# Mutating a nanobody against a DUF2188 protein

The target is a DUF2188 domain-containing protein from Enterobacterales.

Target sequence: MFNENFLPPDPDNPGWVIAWGVVKSEKWDLAGVYGNQEDANAKAEEMGDDYQVHFGSHKLGTKDFIWND

Starting nanobody, numbered sequentially rather than by an antibody scheme: QVQLVETGGGLVQAGGSLRLSCAASGRTISDLAMAWFRQAPGTEREFVALISASGYTRYADSVKGRFVISRDNDKNMAYLQMNSLKSEDTAIYYCGASDRGSRSILILPSEYDYWGQGTQVTVSS

The two are predicted to dock like this:
């Protein structure tokens, strides 16, 4: 379970929060969501080269993440 | 495996409203992201609005506050309600669908696997 309840609400999408997400697009995985880029980058380096960091929106209680960066 | 057909286009006066419909067949849209793009002559397809499988919505800045995207998974339909129409909204409007659901960027045409043939919207002054 992600520590997602501290993250700021997405003002345009109730039930979603703004975060840096650590994602693998091929064979989708969301490894974590974070309130700052540095923590997300550290997680991506831990997870390996298949993971990328994006700034976007995350649906609470799911592994859903969508980004626009 | 998914066929999309847009309807509801036409000629409308500036300031008017129009509702576009996108009927899907071959498969349910419940796990698909749905979007509207538009294209004026001599331009590339431009993002208008998306609604993800999980209910996330996003709009191009030029239409935000005037257009509303929605979906009805039971009827296998997506919709675009267009209000306060302007002459610059004149274009062919395309419905797109993506297998990525709620998980990727989704404002790029390359993220969409299925397309309709488009419906013309013409806004007169």
């Amino acid at each position: 379970m992600f520590n997602e309840n501290f993250l700021p609400p997405d003002p345009d999408n109730p039930g979603w929060v703004i975060a840096w997400g650590v994602v693998k697009s091929e064979k989708w995985d969301l490894a974590g969501v974070y309130g700052n880029q540095e923590d997300a980058n550290a997680k991506a380096e831990e997870m390996g080269d298949d993971y990328q960091v994006h700034f976007g929106s995350h649906k609470l209680g799911t592994k859903d993440f969508i980004w626009n960066d | 495996q998914v066929q999309l057909v847009e309807t509801g286009g036409g000629l409308v006066q500036a300031g008017g409203s129009l509702r576009l419909s996108c009927a899907a067949s071959g498969r349910t849209i419940s796990d698909l992201a749905m979007a509207w793009f538009r294209q004026a002559p001599g331009t590339e397809r431009e993002f208008v609005a998306l609604i993800s499988a999980s209910g996330y919505t996003r709009y191009a800045d030029s239409v935000k506050g005037r257009f509303v995207i929605s979906r009805d998974n039971d009827k296998n339909m997506a919709y675009l309600q267009m209000n306060s129409l302007k002459s610059e909204d004149t274009a062919i409007y395309y419905c797109g669908a993506s297998d990525r659901g709620s998980r990727s960027i989704l404002i790029l045409p390359s993220e969409y696997d299925y397309w309709g043939q488009g419906t013309q919207v013409t806004v007169s002054s």

All structures here were computed, and every binding outcome is a prediction drawn from their interfaces rather than a measurement.

## R58S + R103L

The nanobody's R58, in CDR2, lay against target N68, while R103, in CDR3, rested on target W28. With serine and leucine in their places, the variant was expected to be a much weaker binder. It had no reliable pose, and either mutation could have been responsible.

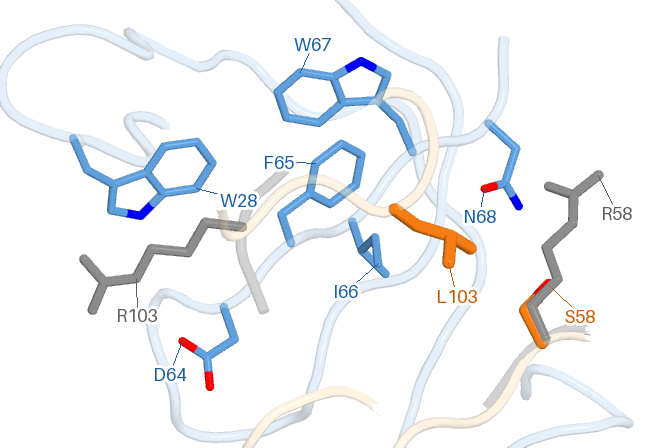
R58S + R103L overlaid on the earlier pose near target W28, W67 and N68, with old side chains gray, new ones orange and target residues blue. Throughout, dashed lines are the polar contacts of just the one model drawn; a bond that most other predictions lack is treated as absent in the text.

## G55R

G55 in CDR2 only grazed target N13. Arginine here was expected to make a weaker binder, and its placement was uncertain. Glycine allows backbone angles that other residues resist, which this loop may need.

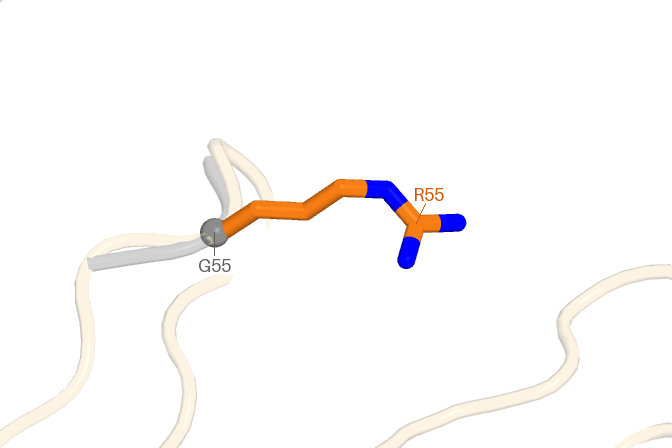
G55R, with no target residue near enough to draw.

## L50R

CDR2's L50 had no consistent contact with the target. The arginine variant was predicted to be a weaker binder and could not be positioned with confidence. Perhaps a long, charged side chain disturbed the nanobody's own packing.

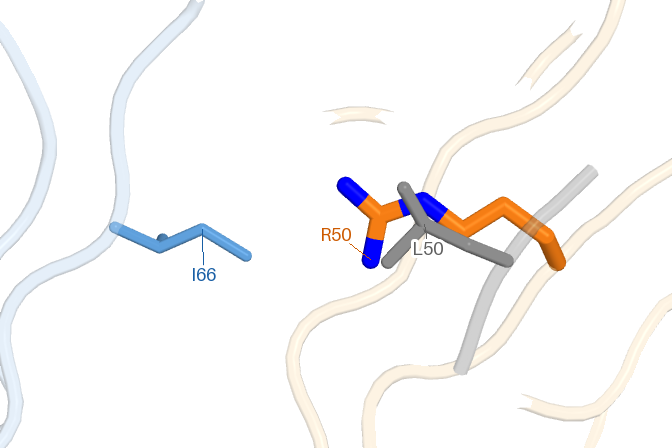
L50R beside target I66.

## I105L

I105 in CDR3 sat against target W67 and N68. Leucine was expected to give an equally strong binder, more or less, and the baseline stayed unchanged. L105 still met N68 and formed a backbone-to-backbone hydrogen bond with W67, suggesting that either hydrophobic isomer could fit.

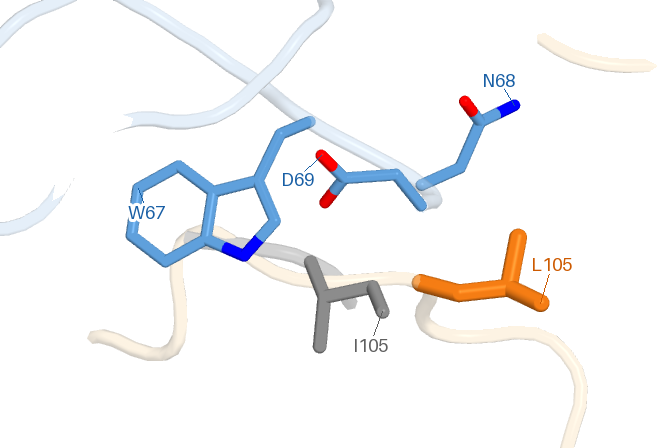
I105L with target W67, N68 and D69.

## Y56L + L106F

CDR2's Y56 nestled against target N13, W16, S57 and I66, whereas CDR3's L106 just brushed I66. A weaker binder was expected from this pair, and no convincing pose emerged. Losing the well-packed tyrosine ring is a plausible cause, though L106F may have contributed.

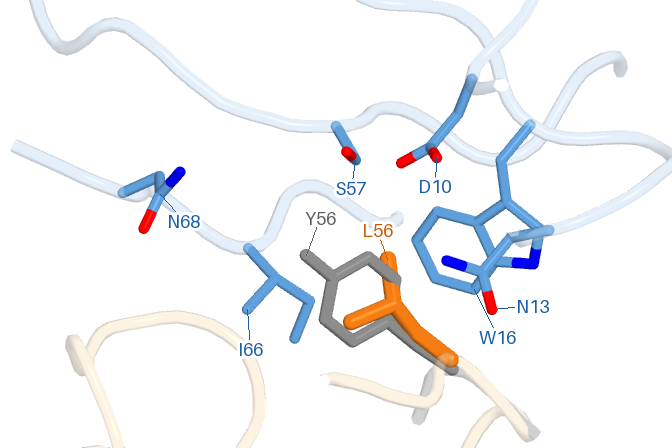
Y56L among target D10, N13, W16, S57 and I66.

## S52F + R103N

S52 in CDR2 skimmed target W16, and R103 leaned on target W28. This variant was expected to be a stronger binder and became the baseline.

F52 packed against target I66, while N103 met target W67 and hydrogen-bonded to it through the backbone. Y56 gained a hydrogen bond to target D10, and R58 one to W67's backbone. In exchange, S54 lost its bond to target D64, and S104 and I105 eased off W67. Better coverage of the hydrophobic I66 and W67 by the new residues may explain the gain, but the credit belongs to the pair.

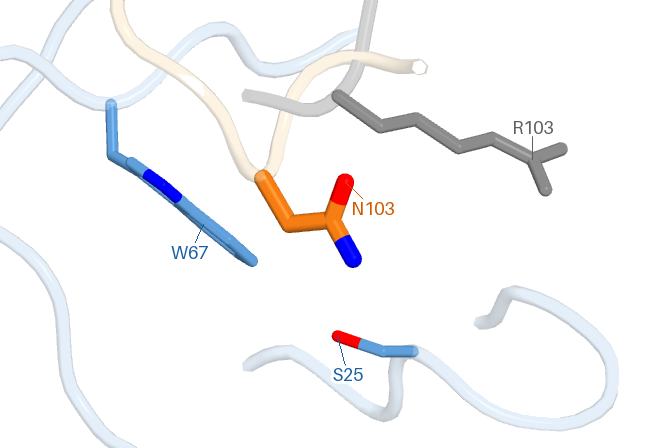
R103N near target S25 and W67, with the old binder overlaid on the new pose.

## F52S + Y56F

These mutations removed the ring resting on target I66 and the tyrosine hydroxyl, at a position that hydrogen-bonded to target D10. The result was expected to be a far weaker binder. S52 hardly reached I66, and F56 kept the tyrosine's packing without the D10 bond. Both losses could have mattered, and N103's new contact with target W28 did not compensate.

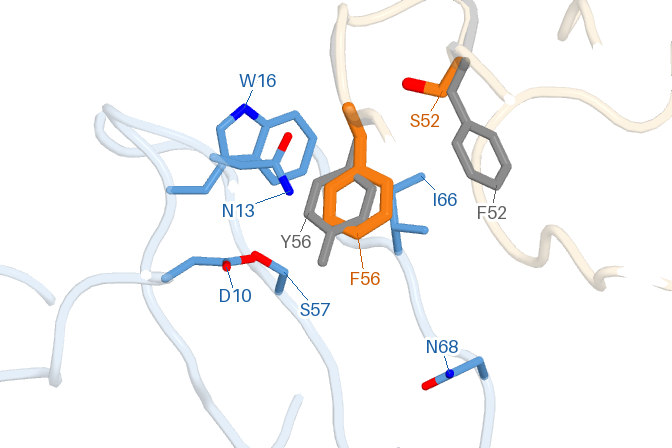
F52S + Y56F with target D10, N13, W16, S57 and I66.

## N103I + I105V

N103 packed and hydrogen-bonded with target W67, while I105 now only brushed target W67, N68 and D69. Together, isoleucine and valine were expected to make a weaker binder. I103 kept the packing but lost the backbone bond, and V105 remained peripheral. Branching close to the backbone at 103 may have disfavored that bond, although the valine was not tested alone.

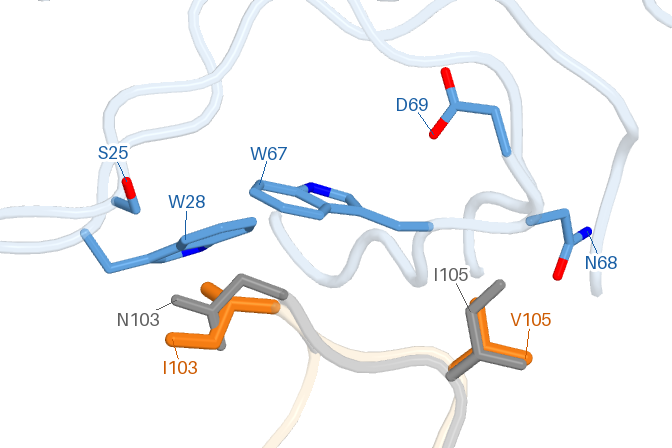
N103I + I105V near target W28, W67, N68 and D69.

## L106K

L106 had no lasting target contact in this baseline. With lysine there, the nanobody was expected to be a stronger binder, and the mutation was carried forward.

K106 made no steady contact either, but N103 gained packing on target W28 and I66 and a backbone-to-backbone bond with W67. Meanwhile, Y56 lost its bond to target D10, and R58 its bonds to target W67 and N68. The effect seems indirect: lysine may have resettled CDR3 or complemented the target's net negative charge.

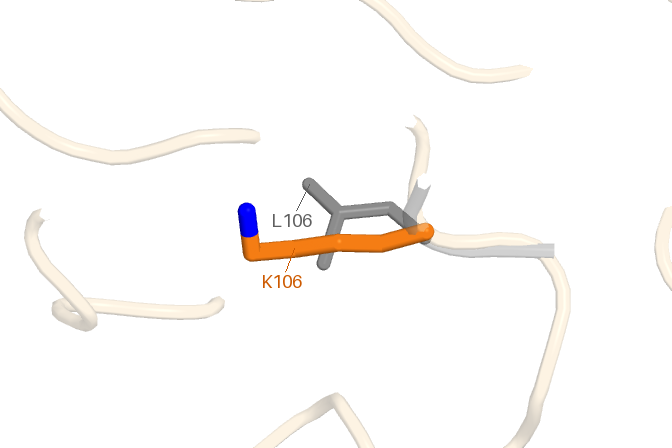
L106K, with no target residue within drawing range.

## R58Y + G101R

R58 was by now only glancing off target N68, and CDR3's G101 had no regular partner. The expectation for this pair was a stronger binder, so it became the baseline. Y58 still just grazed N68, and R101 found no steady partner, leaving the gain unexplained by their contacts.

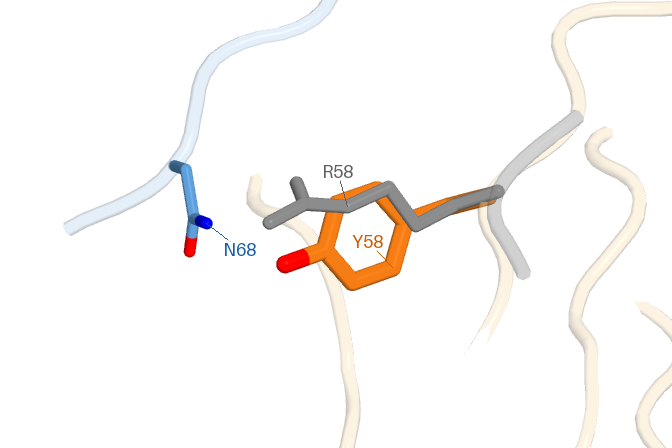
R58Y beside target N68.

## R101K + N103D

R101 had no stable contact, while N103 packed against target W28, I66 and W67 and paired with W67's backbone. This variant was expected to be a much weaker binder. K101 also lacked a partner and D103 kept the asparagine's contacts, but S104 lost a hydrogen bond to target D69 and I105 its packing on W67. The neighboring stretch of CDR3 appears to have loosened.

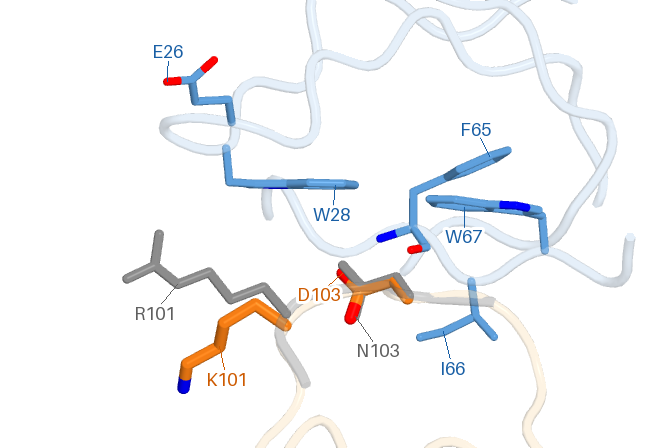
R101K + N103D near target E26, W28, I66 and W67.

## I105N

In this baseline, I105 packed against target I66, W67 and N68 and shared a backbone hydrogen bond with W67. Asparagine was expected to yield a far weaker binder, with no dependable pose. Since leucine had been tolerated earlier, the position probably needs a hydrophobic side chain, which a polar amide cannot replace.

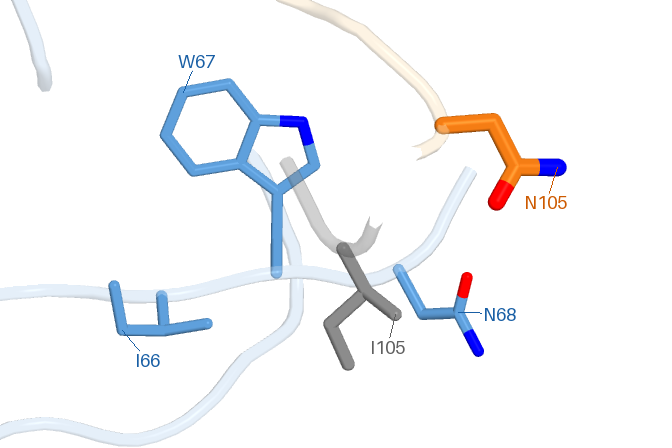
I105N overlaid on the earlier pose, with target I66, W67 and N68.

## Y56W + T57F

Y56 lay against target N13, W16, S57 and I66, and its CDR2 neighbor T57 hydrogen-bonded to N13 through both backbone and side chain. The two larger residues were expected to make a much weaker binder.

W56 kept the packing and added hydrogen bonds to target D10 and S57. F57 packed on target D12 and N13 but retained only the backbone bond, and S104 lost its bond to target D69. The added bulk may have nudged the nanobody out of its best fit.

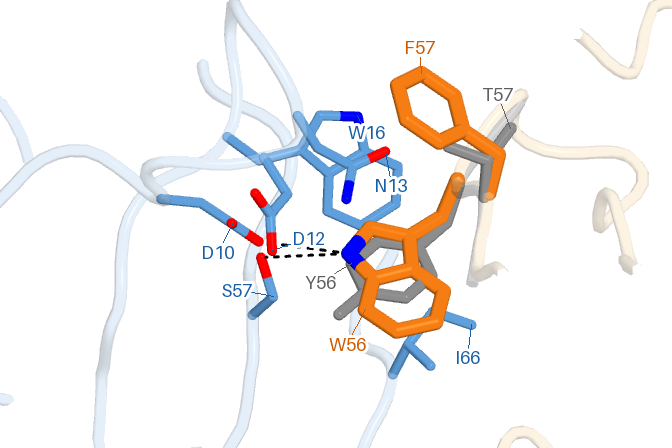
Y56W + T57F with target D10, D12, N13, W16, S57 and I66.

## N103D

N103, seated against target W28, I66 and W67, was now changed to aspartate alone. A weaker binder was expected. D103 again kept its contacts, while S104 lost its bond to target D69 and I105 its packing on W67. A negative charge probably sits poorly against hydrophobic residues on an acidic target. The drop was smaller than with R101K included, suggesting that arginine at 101 also mattered.

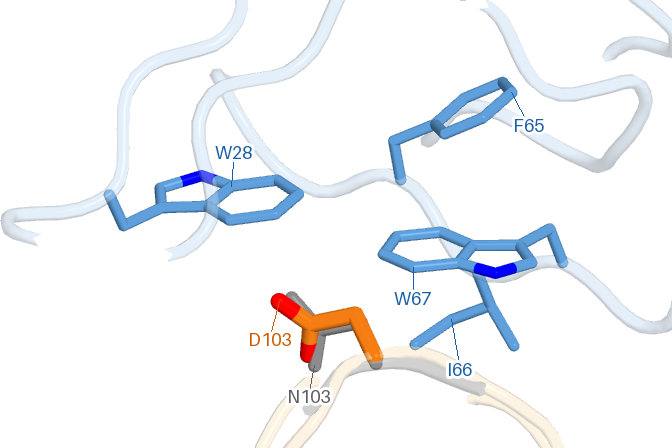
N103D with target W28, F65, I66 and W67.

## T57D + Y58T

T57 hydrogen-bonded to target N13, and Y58 lightly touched target N68. This combination was expected to be a far weaker binder and gave no trustworthy pose. Aspartate may have been repelled by nearby target D12, though losing the ring at 58 could also have hurt.

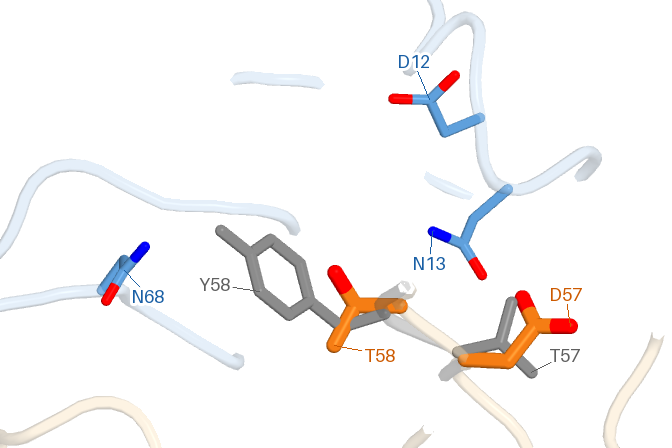
T57D + Y58T overlaid on the earlier pose, near target D12, N13 and N68.

## Y56F + Y58G

Both tyrosines changed here: Y56 from its place against target N13, W16, S57 and I66, and Y58 from the fringe near target N68. The prediction was a much weaker binder. The pose shifted, F56 lost touch with target S57, and G58 had no steady contact. Either the missing hydroxyl or a more flexible loop could account for this.

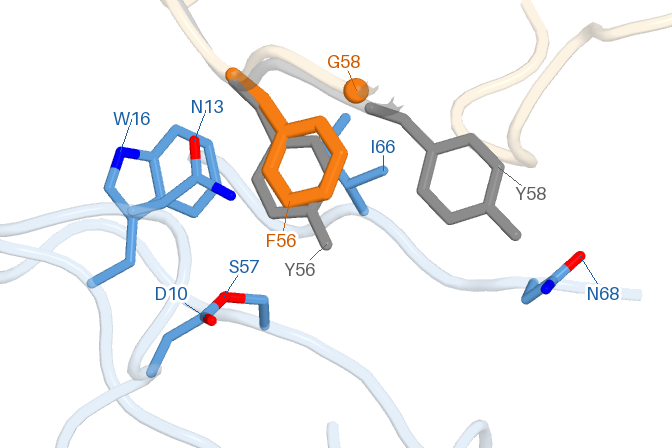
Y56F + Y58G with target N13, W16, S57, I66 and N68.

## S54W + Y56W

S54 in CDR2 packed against target W16 and D64 and made a backbone hydrogen bond to target K59, while Y56 also leaned on W16. With tryptophan at both positions, a far weaker binder was expected. No credible pose was found, possibly because two large rings crowded the space around W16.

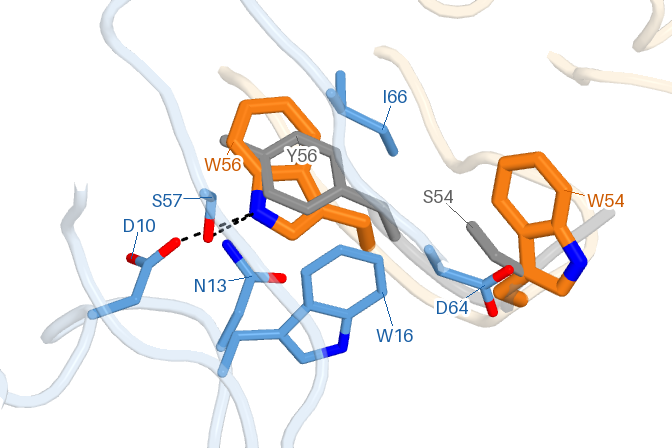
S54W + Y56W near target W16, S57, D64 and I66.

## N103R

This mutation restored the original arginine where N103 met target W28, I66 and W67. It was expected to give a much weaker binder, and the pose became uncertain. Arginine is probably too long for the snug fit that asparagine had found. The result supports a real contribution from the earlier R103N, at least in this background.

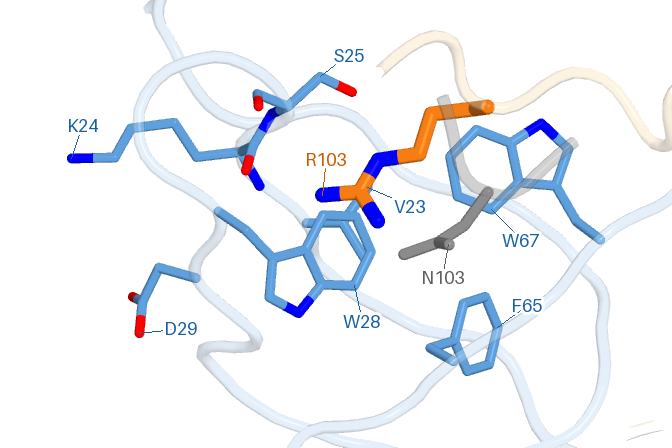
N103R overlaid on the earlier pose, near target S25, W28, D29 and W67.

## Y56H

Histidine replaced the tyrosine lying against target N13, W16, S57 and I66. The variant was expected to be a far weaker binder. H56 kept those contacts and added hydrogen bonds to target D10, N13 and S57, while S104 lost its bond to target D69. The contacts explain little here, though a smaller, more polar ring may cover W16 and I66 less well.

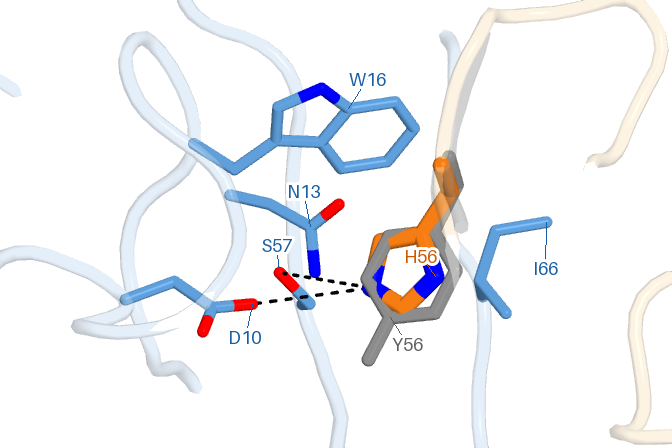
Y56H with target D10, N13, W16, S57 and I66.

## The final design

The best design came from the R58Y + G101R step and also carried S52F, R103N and L106K. It had a confidently modelled interface and was expected to be a much stronger binder than the starting nanobody.

Final sequence: QVQLVETGGGLVQAGGSLRLSCAASGRTISDLAMAWFRQAPGTEREFVALIFASGYTYYADSVKGRFVISRDNDKNMAYLQMNSLKSEDTAIYYCGASDRRSNSIKILPSEYDYWGQGTQVTVSS

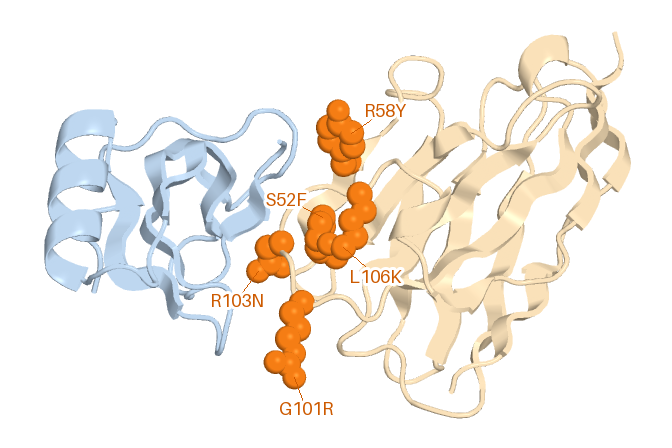
The final complex, with the target pale blue, the nanobody pale orange and the mutated side chains as orange spheres.

## What this target wants

The predictions favored covering the target's W16, I66 and W67 from two loops. In CDR2, that meant phenylalanine at 52 against I66, a small serine at 54, tyrosine at 56 against W16 and I66, and threonine at 57 bonding to target N13. Framework K64 added a salt bridge to target D12.

In CDR3, they favored a compact, neutral asparagine at 103 and a hydrophobic residue at 105, both pairing with target W67's backbone, with S104 bonding to target D69. K106 and the Y58/R101 pair helped despite making little direct contact.

The models argued against arginine at 50, 55 or 103, aspartate at 103 and asparagine at 105. Every variant that replaced Y56 also fared worse, even with extra hydrogen bonds, although only histidine was tested alone.